# Reading an antibody interface on a bacterial DUF1801 protein

The target is a bacterial DUF1801 domain-containing protein, possibly one domain of a longer chain.

Target sequence: MTVHPGDLSVEAYLAAVPEQRRPALERLRELVHQHLPDHVEDMTYKMPSYSANGQVEVAFASQKQYISVYFLLPSVMQQHHDRLQGHNYGKCCLRFSHPDRIDWPLLADLLVTTRSAEDRSCS

Starting antibody Fv, heavy and light variable domains: VH: QVQLVQSGGEVKKPGASVKVSCKASGYSSNINFMSWVRQAPGQGLEWMGWIIKLFELEKYAQKVQGRVSMTIDTHTSTANMELRSLRSDDTAVYYCAKLSGGGNLNLSLLTMAVWGQGTTVTVSS VL: DVVMTQSPLSLPVTLGQPASISCRSSQSLLNSNGNTLLSWFQQRPGQSPRRLIYKASNRDSGVPDRFSGSGSGTDFTLKISRVEAEDVGVYYCMQNLSDSYTFGGGTKVEIK

The predicted pose of the binder on its target:
């Protein structure tokens, strides 16, 4: 039976990601929950998504070529710009080509910054 | 309010390509969540695909898979759809639409909330 | 591949009277979060489509309250409590449970 994306839970999404990436994505889910325990977890952007006050602030996905982690509050990535050097990043995302390249301390710090952000314009 | 204004109609020969553009203007003209829908003469609506630029997600209808590309340029607030290897049954009005969850807390409900005026593409010998 | 079936194909109506349009899906449109992923669209003659209803029963902003959506699982209804001249057009249901969205075939509403 084909699982439709609209029926996915976060658990079902993680069960369907490539086997090599699954342990890292499960660890990432745990890390987000650890630092953002009051955020609502769902599949809002068709990937594990974490919202406060109705706005998604963090999301992550197994993409075709990499694992992407999104930090959607603009100031979060900006506050850590020196540590982003050497990584594959965009305005709101950080990309890891392989699970072994994941910078877990950086992700934890970005999550702490998200939790304490004062620039939540819609809260 | 956002408004979507599409490029003008086109006449093409079989085997050619067409690129339809869709520019957002007005309040909240940020476009990261777009869909394309077409309507052949006298026919119903046919979904062609959607693109979520920010999350690098896209999905195309099976009928056009492999012949269609969708892009969004967030700096110019412009979405583009290109359909290649045109056939006579590609003759239709092509609509762009902004996906929205209706102001809900969960965006998993993304459907076509705001529509462009349509672009007529005619494929004939 | 979620198939959407609308009936009737054509619906002649009398001004001021109620109208009802049916839509049926080949599978349940209820997702794991408890949302029913069905929308209704109106296309007036010569115009672009307009979303009327999302999540099966929620009216979009600016949609008159004479429009209502109902149903669950696989069977859905759009009702117009009192048809007005401006309600002439074609109505489509659409599912977005699948990431490949599907429209119904449409129901043409005409004044008798």

Residues are numbered sequentially along each chain, without an antibody numbering scheme. Binder residues are marked heavy or light. All structures and binding effects here are a prediction model's plausible guesses, not measurements.

The starting design grips the target's Thr44–Met47 loop and nearby strands. In CDR-H2, heavy Phe55 rests against target Tyr45, Met47, Tyr70 and Leu72, with a backbone hydrogen bond to Gln63. Heavy Glu56 hydrogen-bonds to target Tyr66 and pairs with Arg95, while heavy Trp50 lies against Lys46. In CDR-H3, heavy Leu107 covers target Thr44 and Tyr45. Light Gln27, Leu97 and Asp99 meet the target's N-terminal His4–Gly6.

Each mutant is compared with the parent sequence, the best design so far.

## The loops around target Tyr45

What does heavy F33W/L105I do in CDR-H1 and CDR-H3?

Prediction: The pair is harmless but no improvement, so the parent sequence stays. Neither old residue holds the target steadily, nor does heavy Trp33. Heavy Ile105 gains packing on target Tyr45, but the pose shifts and heavy Glu56 stops packing on Tyr66. Gain and loss may cancel.

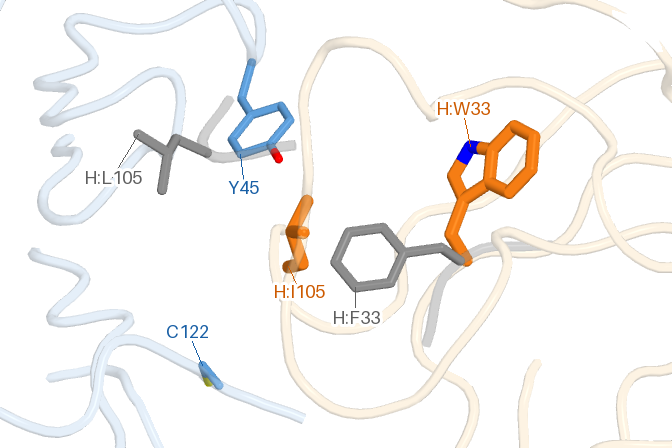
Heavy F33W/L105I near target Tyr45 and Cys122, the old binder laid onto the new pose, with old side chains gray, new ones orange and target residues blue. These views use one predicted model apiece and draw its polar contacts as dashes; the text follows the consensus of the predictions, so the two can differ.

How does heavy N32Y with light N31D fare, one in each chain's first CDR?

Prediction: This mutant underperforms in silico. Heavy Asn32 has no lasting contact, and light Asn31 only grazes target Gly6 and Asp7. A new carboxylate might repel Asp7, or the tyrosine might crowd its loop, but the mutant has no reliable pose to settle the matter.

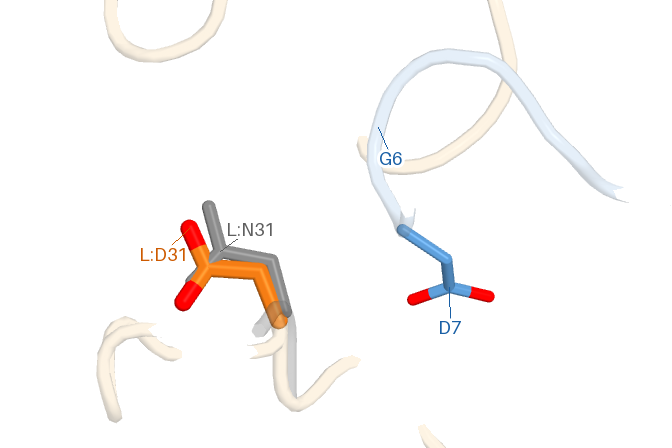
Light N31D near target Gly6 and Asp7, the mutant laid onto the earlier design's pose.

What about heavy L105N alone, putting an amide in CDR-H3?

Prediction: The mutation is favored by the calculation and enters the parent sequence. Heavy Leu105 makes no steady contact, and Asn105 merely brushes target Tyr45, so contacts explain little. A polar side chain may suit this exposed loop better than a hydrophobic one.

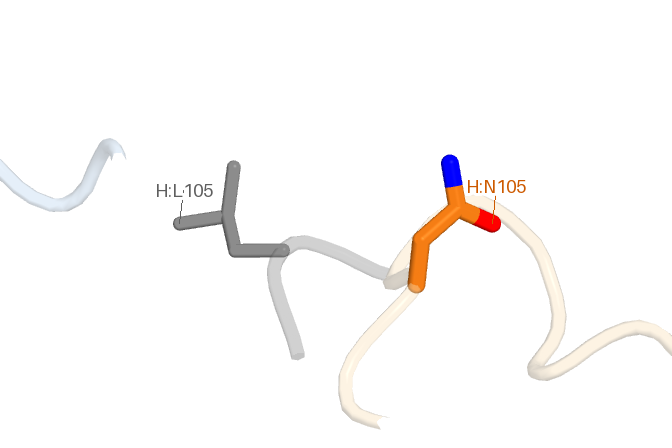
Heavy L105N, the old binder laid onto the new pose, with no target residue close enough to draw.

How does heavy F55G/L107F do, removing a ring from CDR-H2 and adding one to CDR-H3?

Prediction: It is far inferior by the score. In the parent sequence, heavy Phe55 packs against target Tyr45, Met47 and Tyr70. Heavy Leu107 lies on Tyr45 and Lys46 and bonds backbone to backbone with Thr44. Glycine cannot supply the ring's nonpolar surface, a likely cost, though both positions change and the mutant's placement is uncertain.

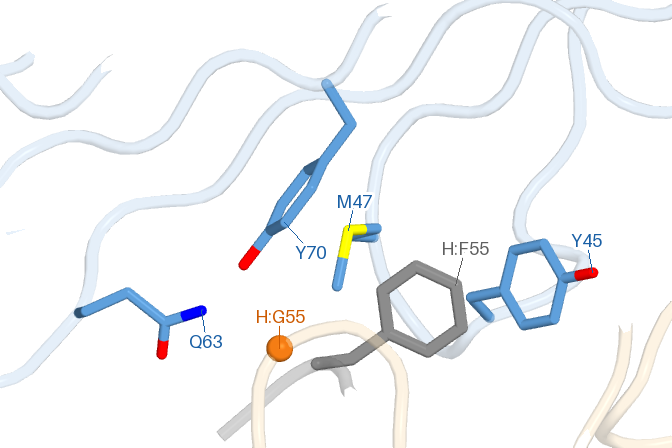
Heavy F55G with target Tyr45, Met47, Gln63 and Tyr70.

What follows from heavy L99V with light D99S, shortening side chains in both third CDRs?

Prediction: The calculation is indifferent, and neither mutation is kept. Heavy position 99 stays off the target. Light Asp99 packs on target His4, whereas Ser99 hydrogen-bonds to Asp7. The shifted pose adds contacts with target Asp42, Lys46 and Tyr70 but sheds packing by heavy Glu56, Leu57 and Asn106, apparently an even trade.

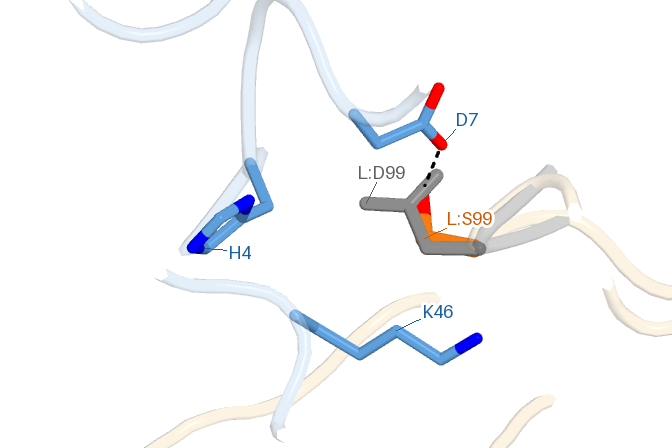
Light D99S with target His4, Asp7 and Lys46, the old binder laid onto the new pose.

And heavy E58D/L107H, in CDR-H2 and CDR-H3?

Prediction: The pair is harmless, without displacing the parent sequence. Neither acid at heavy 58 engages the target. Heavy His107 packs on target Tyr45 and hydrogen-bonds to it, but lacks leucine's contacts with Thr44 and Lys46. As the pose moves, heavy Phe33 and Leu110 also reach Tyr45, perhaps offsetting packing lost by heavy Leu57 and Asn106.

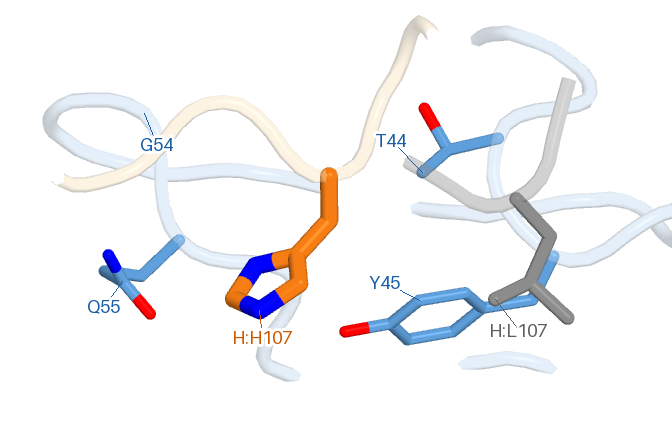
Heavy L107H with target Thr44, Tyr45, Gly54 and Gln55, the old binder laid onto the new pose.

## CDR-H2 and the surrounding loops

What happens when heavy F55L/N106L puts leucine in both CDR-H2 and CDR-H3?

Prediction: The mutant is strongly disfavored by the calculation. It replaces heavy Asn106, which rests on target Thr44, and the heavy Phe55 ring. Leucine is hydrophobic but lacks a flat face to offer the target's tyrosines. That explanation is tentative, given two mutations and no dependable pose.

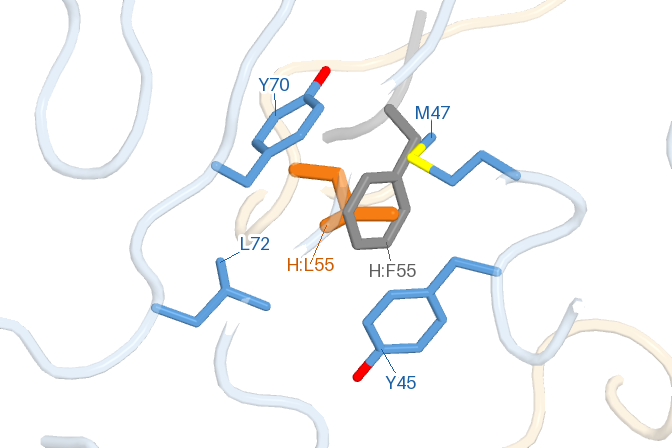
Heavy F55L with target Tyr45, Met47, Tyr70 and Leu72.

Does heavy L57I, a swap of isomers in CDR-H2, matter?

Prediction: It is harmful. Heavy Leu57 packs on target Lys46, while Ile57 only skims Tyr45, Lys46 and Gln63. Neighboring heavy Glu56 also loses its packing on target Tyr66. Isoleucine branches closer to the backbone, so shape probably matters here beyond hydrophobicity.

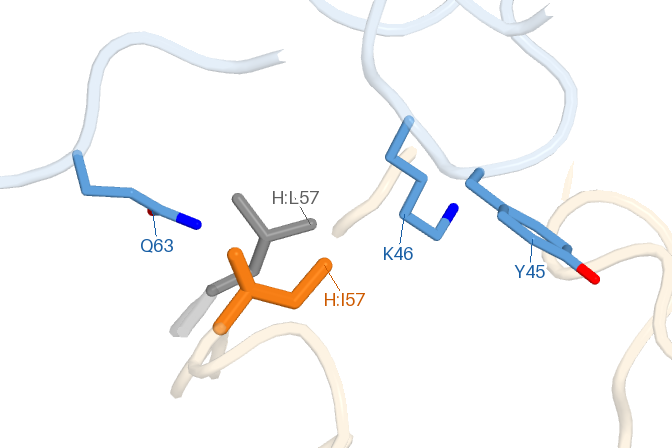
Heavy L57I with target Tyr45, Lys46 and Gln63.

How does heavy E58W in CDR-H2 combine with light N96D in CDR-L3?

Prediction: The combination is inferior by the score. Neither original residue touches the target consistently, and the mutant cannot be placed with confidence. Contacts do not explain the result, though the added bulk or charge could disturb the antibody's own loops.

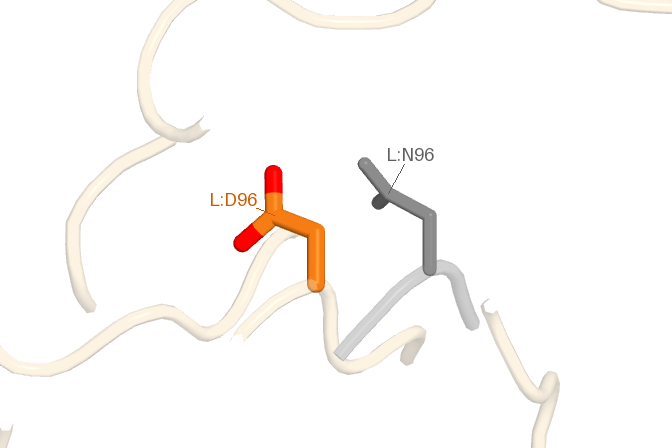
Light N96D, with no target residue close enough to draw.

What of heavy S108T in CDR-H3 with light N31F in CDR-L1?

Prediction: This pair underperforms in silico. Both mutations add nonpolar bulk where the parent sequence has no steady contact. The resulting pose is too uncertain to show which is responsible.

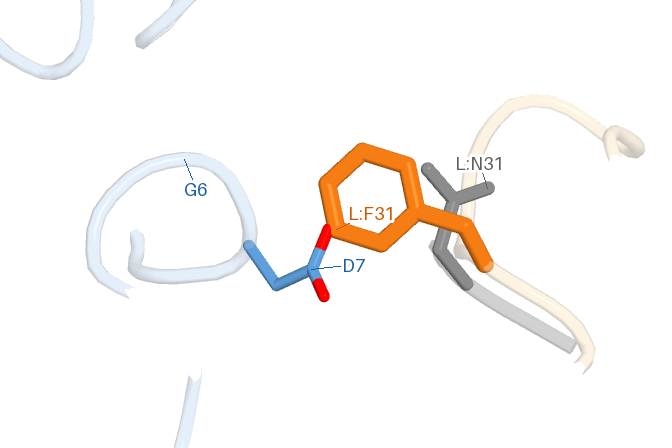
Light N31F near target Gly6 and Asp7, the mutant laid onto the earlier design's pose.

What does heavy F55S with light N96W do, shrinking CDR-H2 and enlarging CDR-L3?

Prediction: It is very harmful. Light Asn96 has no stable target contact, but a small polar serine cannot replace heavy Phe55 against target Tyr45, Met47 and Tyr70. Again no trustworthy pose emerges. Glycine, leucine and serine at heavy 55 all accompany large predicted losses, which points to the ring, although each comes with another mutation.

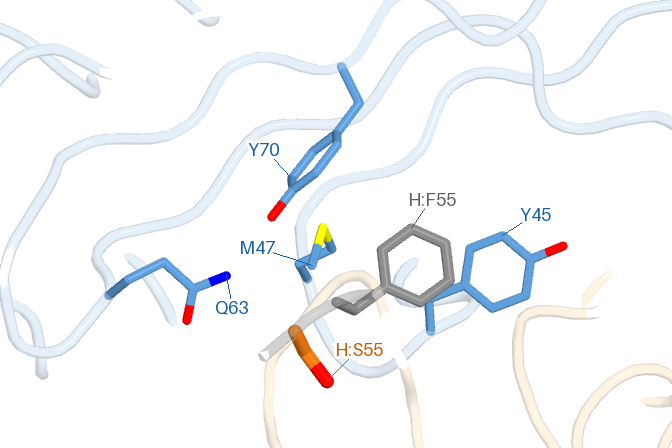
Heavy F55S with target Tyr45, Met47, Gln63 and Tyr70.

## CDR-H3 and the light-chain loops

How does heavy N106Y in CDR-H3 fare with light L37V in CDR-L1?

Prediction: The mutant outperforms in silico and becomes the parent sequence. Where heavy Asn106 packs on target Thr44, Tyr106 spreads across Ser51, Gly54, Gln55 and Val56 and hydrogen-bonds to Ser51. A ring bearing a hydroxyl suits this partly polar surface.

The pose shifts, bringing heavy Leu54 onto target Tyr70 and the heavy Gly103 backbone to Gln55, while the heavy Trp50 packing and the salt bridge to target Arg95 disappear. Light position 37 stays clear of the target, so tyrosine is the likelier contributor, though it is not tested alone.

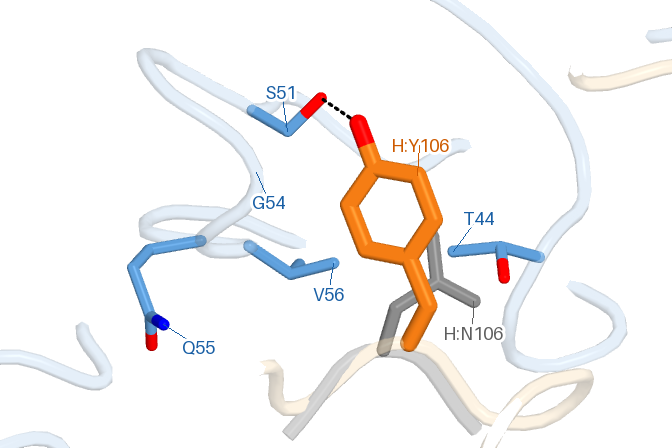
Heavy N106Y with target Thr44, Ser51, Gly54, Gln55 and Val56, the old binder laid onto the new pose.

What does heavy F33I/L107R bring to CDR-H1 and CDR-H3?

Prediction: It is disfavored by the calculation. Heavy Phe33 packs on target Ser123, and Ile33 on Tyr45 instead. Heavy Arg107 keeps the backbone bond to target Thr44 but loses leucine's packing on Tyr45 and Lys46, where its positive charge may be unwelcome. The shifted pose also separates heavy Leu54 from target Tyr70, and new contacts elsewhere apparently fail to compensate.

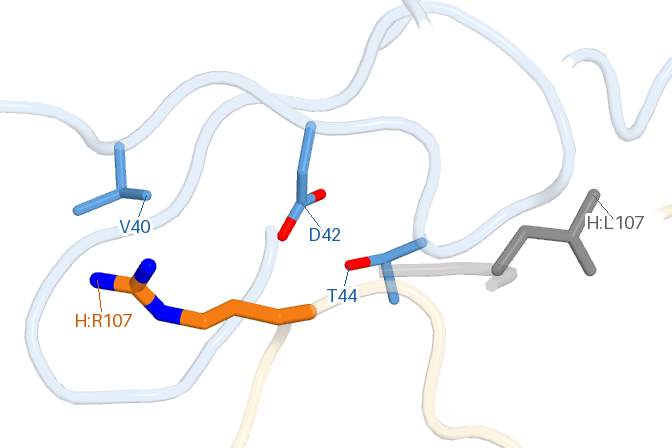
Heavy L107R with target Val40, Asp42 and Thr44, the old binder laid onto the new pose.

What about light N33H/L97I, in CDR-L1 and CDR-L3?

Prediction: The pair is helpful, and both mutations carry forward. Light Asn33 only grazes target Asp42, whereas His33 hydrogen-bonds to it, an imidazole being a good donor to a carboxylate. Light Ile97 just brushes target His4, where leucine has no steady contact. The hydrogen bond is the more plausible cause, but the two are not separated.

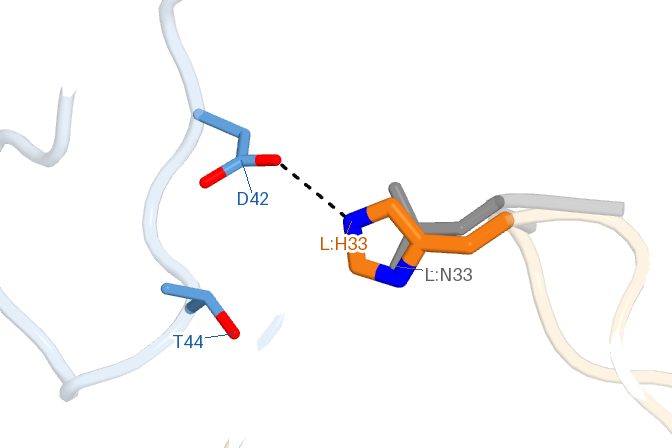
Light N33H with target Asp42 and Thr44.

How does heavy Y106D in CDR-H3 do with light S32T in CDR-L1?

Prediction: The mutant underperforms badly in silico. Heavy Asp106 keeps none of tyrosine's hold on target Ser51, Gly54 and Val56, and light Thr32 loses serine's hydrogen bond to Asp7. The pose changes, and heavy Asn105 gives up its bonds to target Tyr45 and Val56. A short acid probably cannot cover this patch, though the light mutation may share the blame.

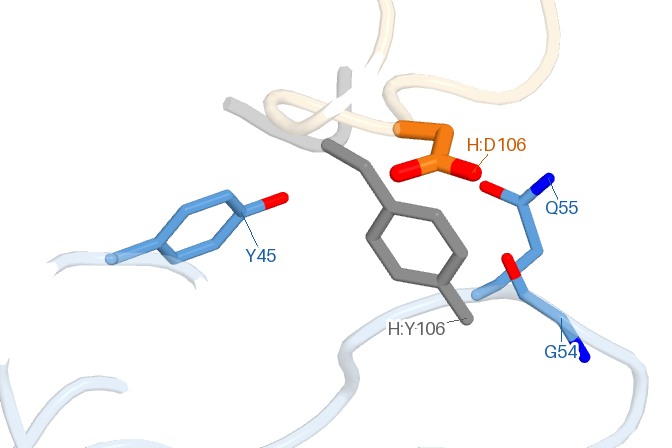
Heavy Y106D with target Tyr45, Gly54 and Gln55, the old binder laid onto the new pose.

What does light D99H do alone in CDR-L3?

Prediction: It is much inferior by the score. Light Asp99 now forms a salt bridge with target Lys46. His99 packs on Pro5 instead, and heavy Ile52 gains packing on Tyr45. Losing the charge pair probably outweighs both. Serine is tolerated in an earlier parent sequence that lacks this bridge, so the acid's value seems to depend on the pose.

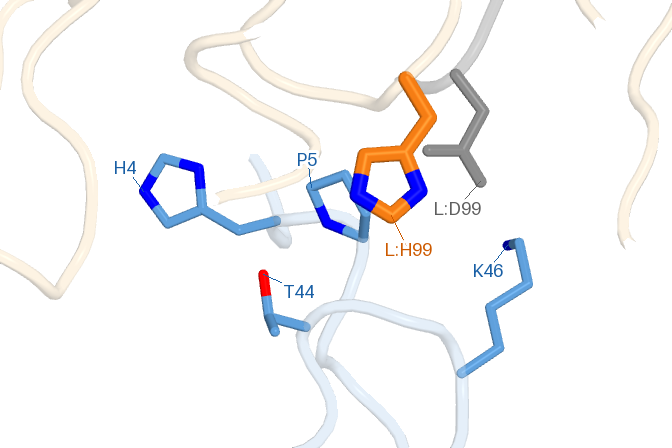
Light D99H with target His4, Pro5, Thr44 and Lys46.

What comes of heavy L109T in CDR-H3 with light N31D in CDR-L1?

Prediction: This mutant is superior by the score and is adopted. Neither position holds the target before or after, so contacts give no explanation. Light N31D also appears in the underperforming mutant with heavy N32Y, so its partner mutation or the background evidently matters.

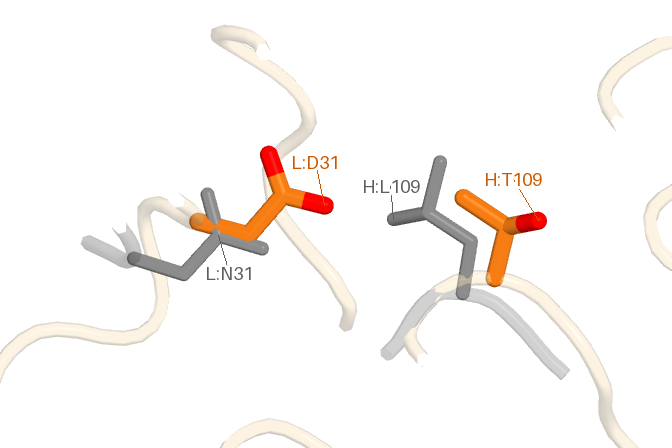
Light N31D and heavy L109T, with no target residue close enough to draw.

## The whole interface

The best design carries heavy L105N/N106Y/L109T and light N31D/N33H/L37V/L97I. It far outperforms the start in silico, with a confidently modelled interface.

Final sequence: VH: QVQLVQSGGEVKKPGASVKVSCKASGYSSNINFMSWVRQAPGQGLEWMGWIIKLFELEKYAQKVQGRVSMTIDTHTSTANMELRSLRSDDTAVYYCAKLSGGGNNYLSTLTMAVWGQGTTVTVSS VL: DVVMTQSPLSLPVTLGQPASISCRSSQSLLDSHGNTVLSWFQQRPGQSPRRLIYKASNRDSGVPDRFSGSGSGTDFTLKISRVEAEDVGVYYCMQNISDSYTFGGGTKVEIK

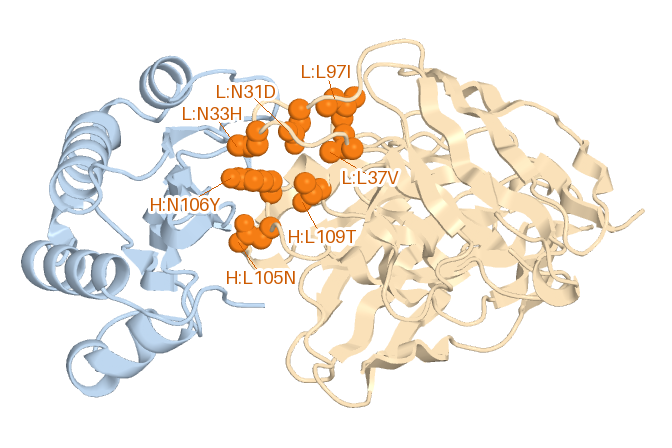
The final complex, target pale blue and binder pale orange, with side chains that differ from the start as orange spheres.

The predictions favor nonpolar packing around the target's Tyr45 loop. That means an aromatic heavy Phe55 against Tyr45, Met47, Tyr70 and Leu72, flanked by heavy Leu54 on Tyr70 and heavy Leu57 on Tyr45 and Lys46. Heavy Phe33 and Leu107 also cover Tyr45, with histidine tolerated at heavy 107 in an earlier background.

Around target Ser51–Val56, they favor a broad ring at heavy 106 and a small amide at heavy 105, which in the final model bonds to Tyr45 and the Val56 backbone. Matched polar groups complete the site: heavy Glu56 for target Tyr66, light His33 for Asp42, and light Asp99 for Lys46.

The calculations argue against isoleucine at heavy 57 and histidine at light 99. On evidence from paired mutations, they also discourage removing the ring at heavy 55, an acid at heavy 106, arginine at heavy 107, and new aromatic bulk at positions that do not already reach the target.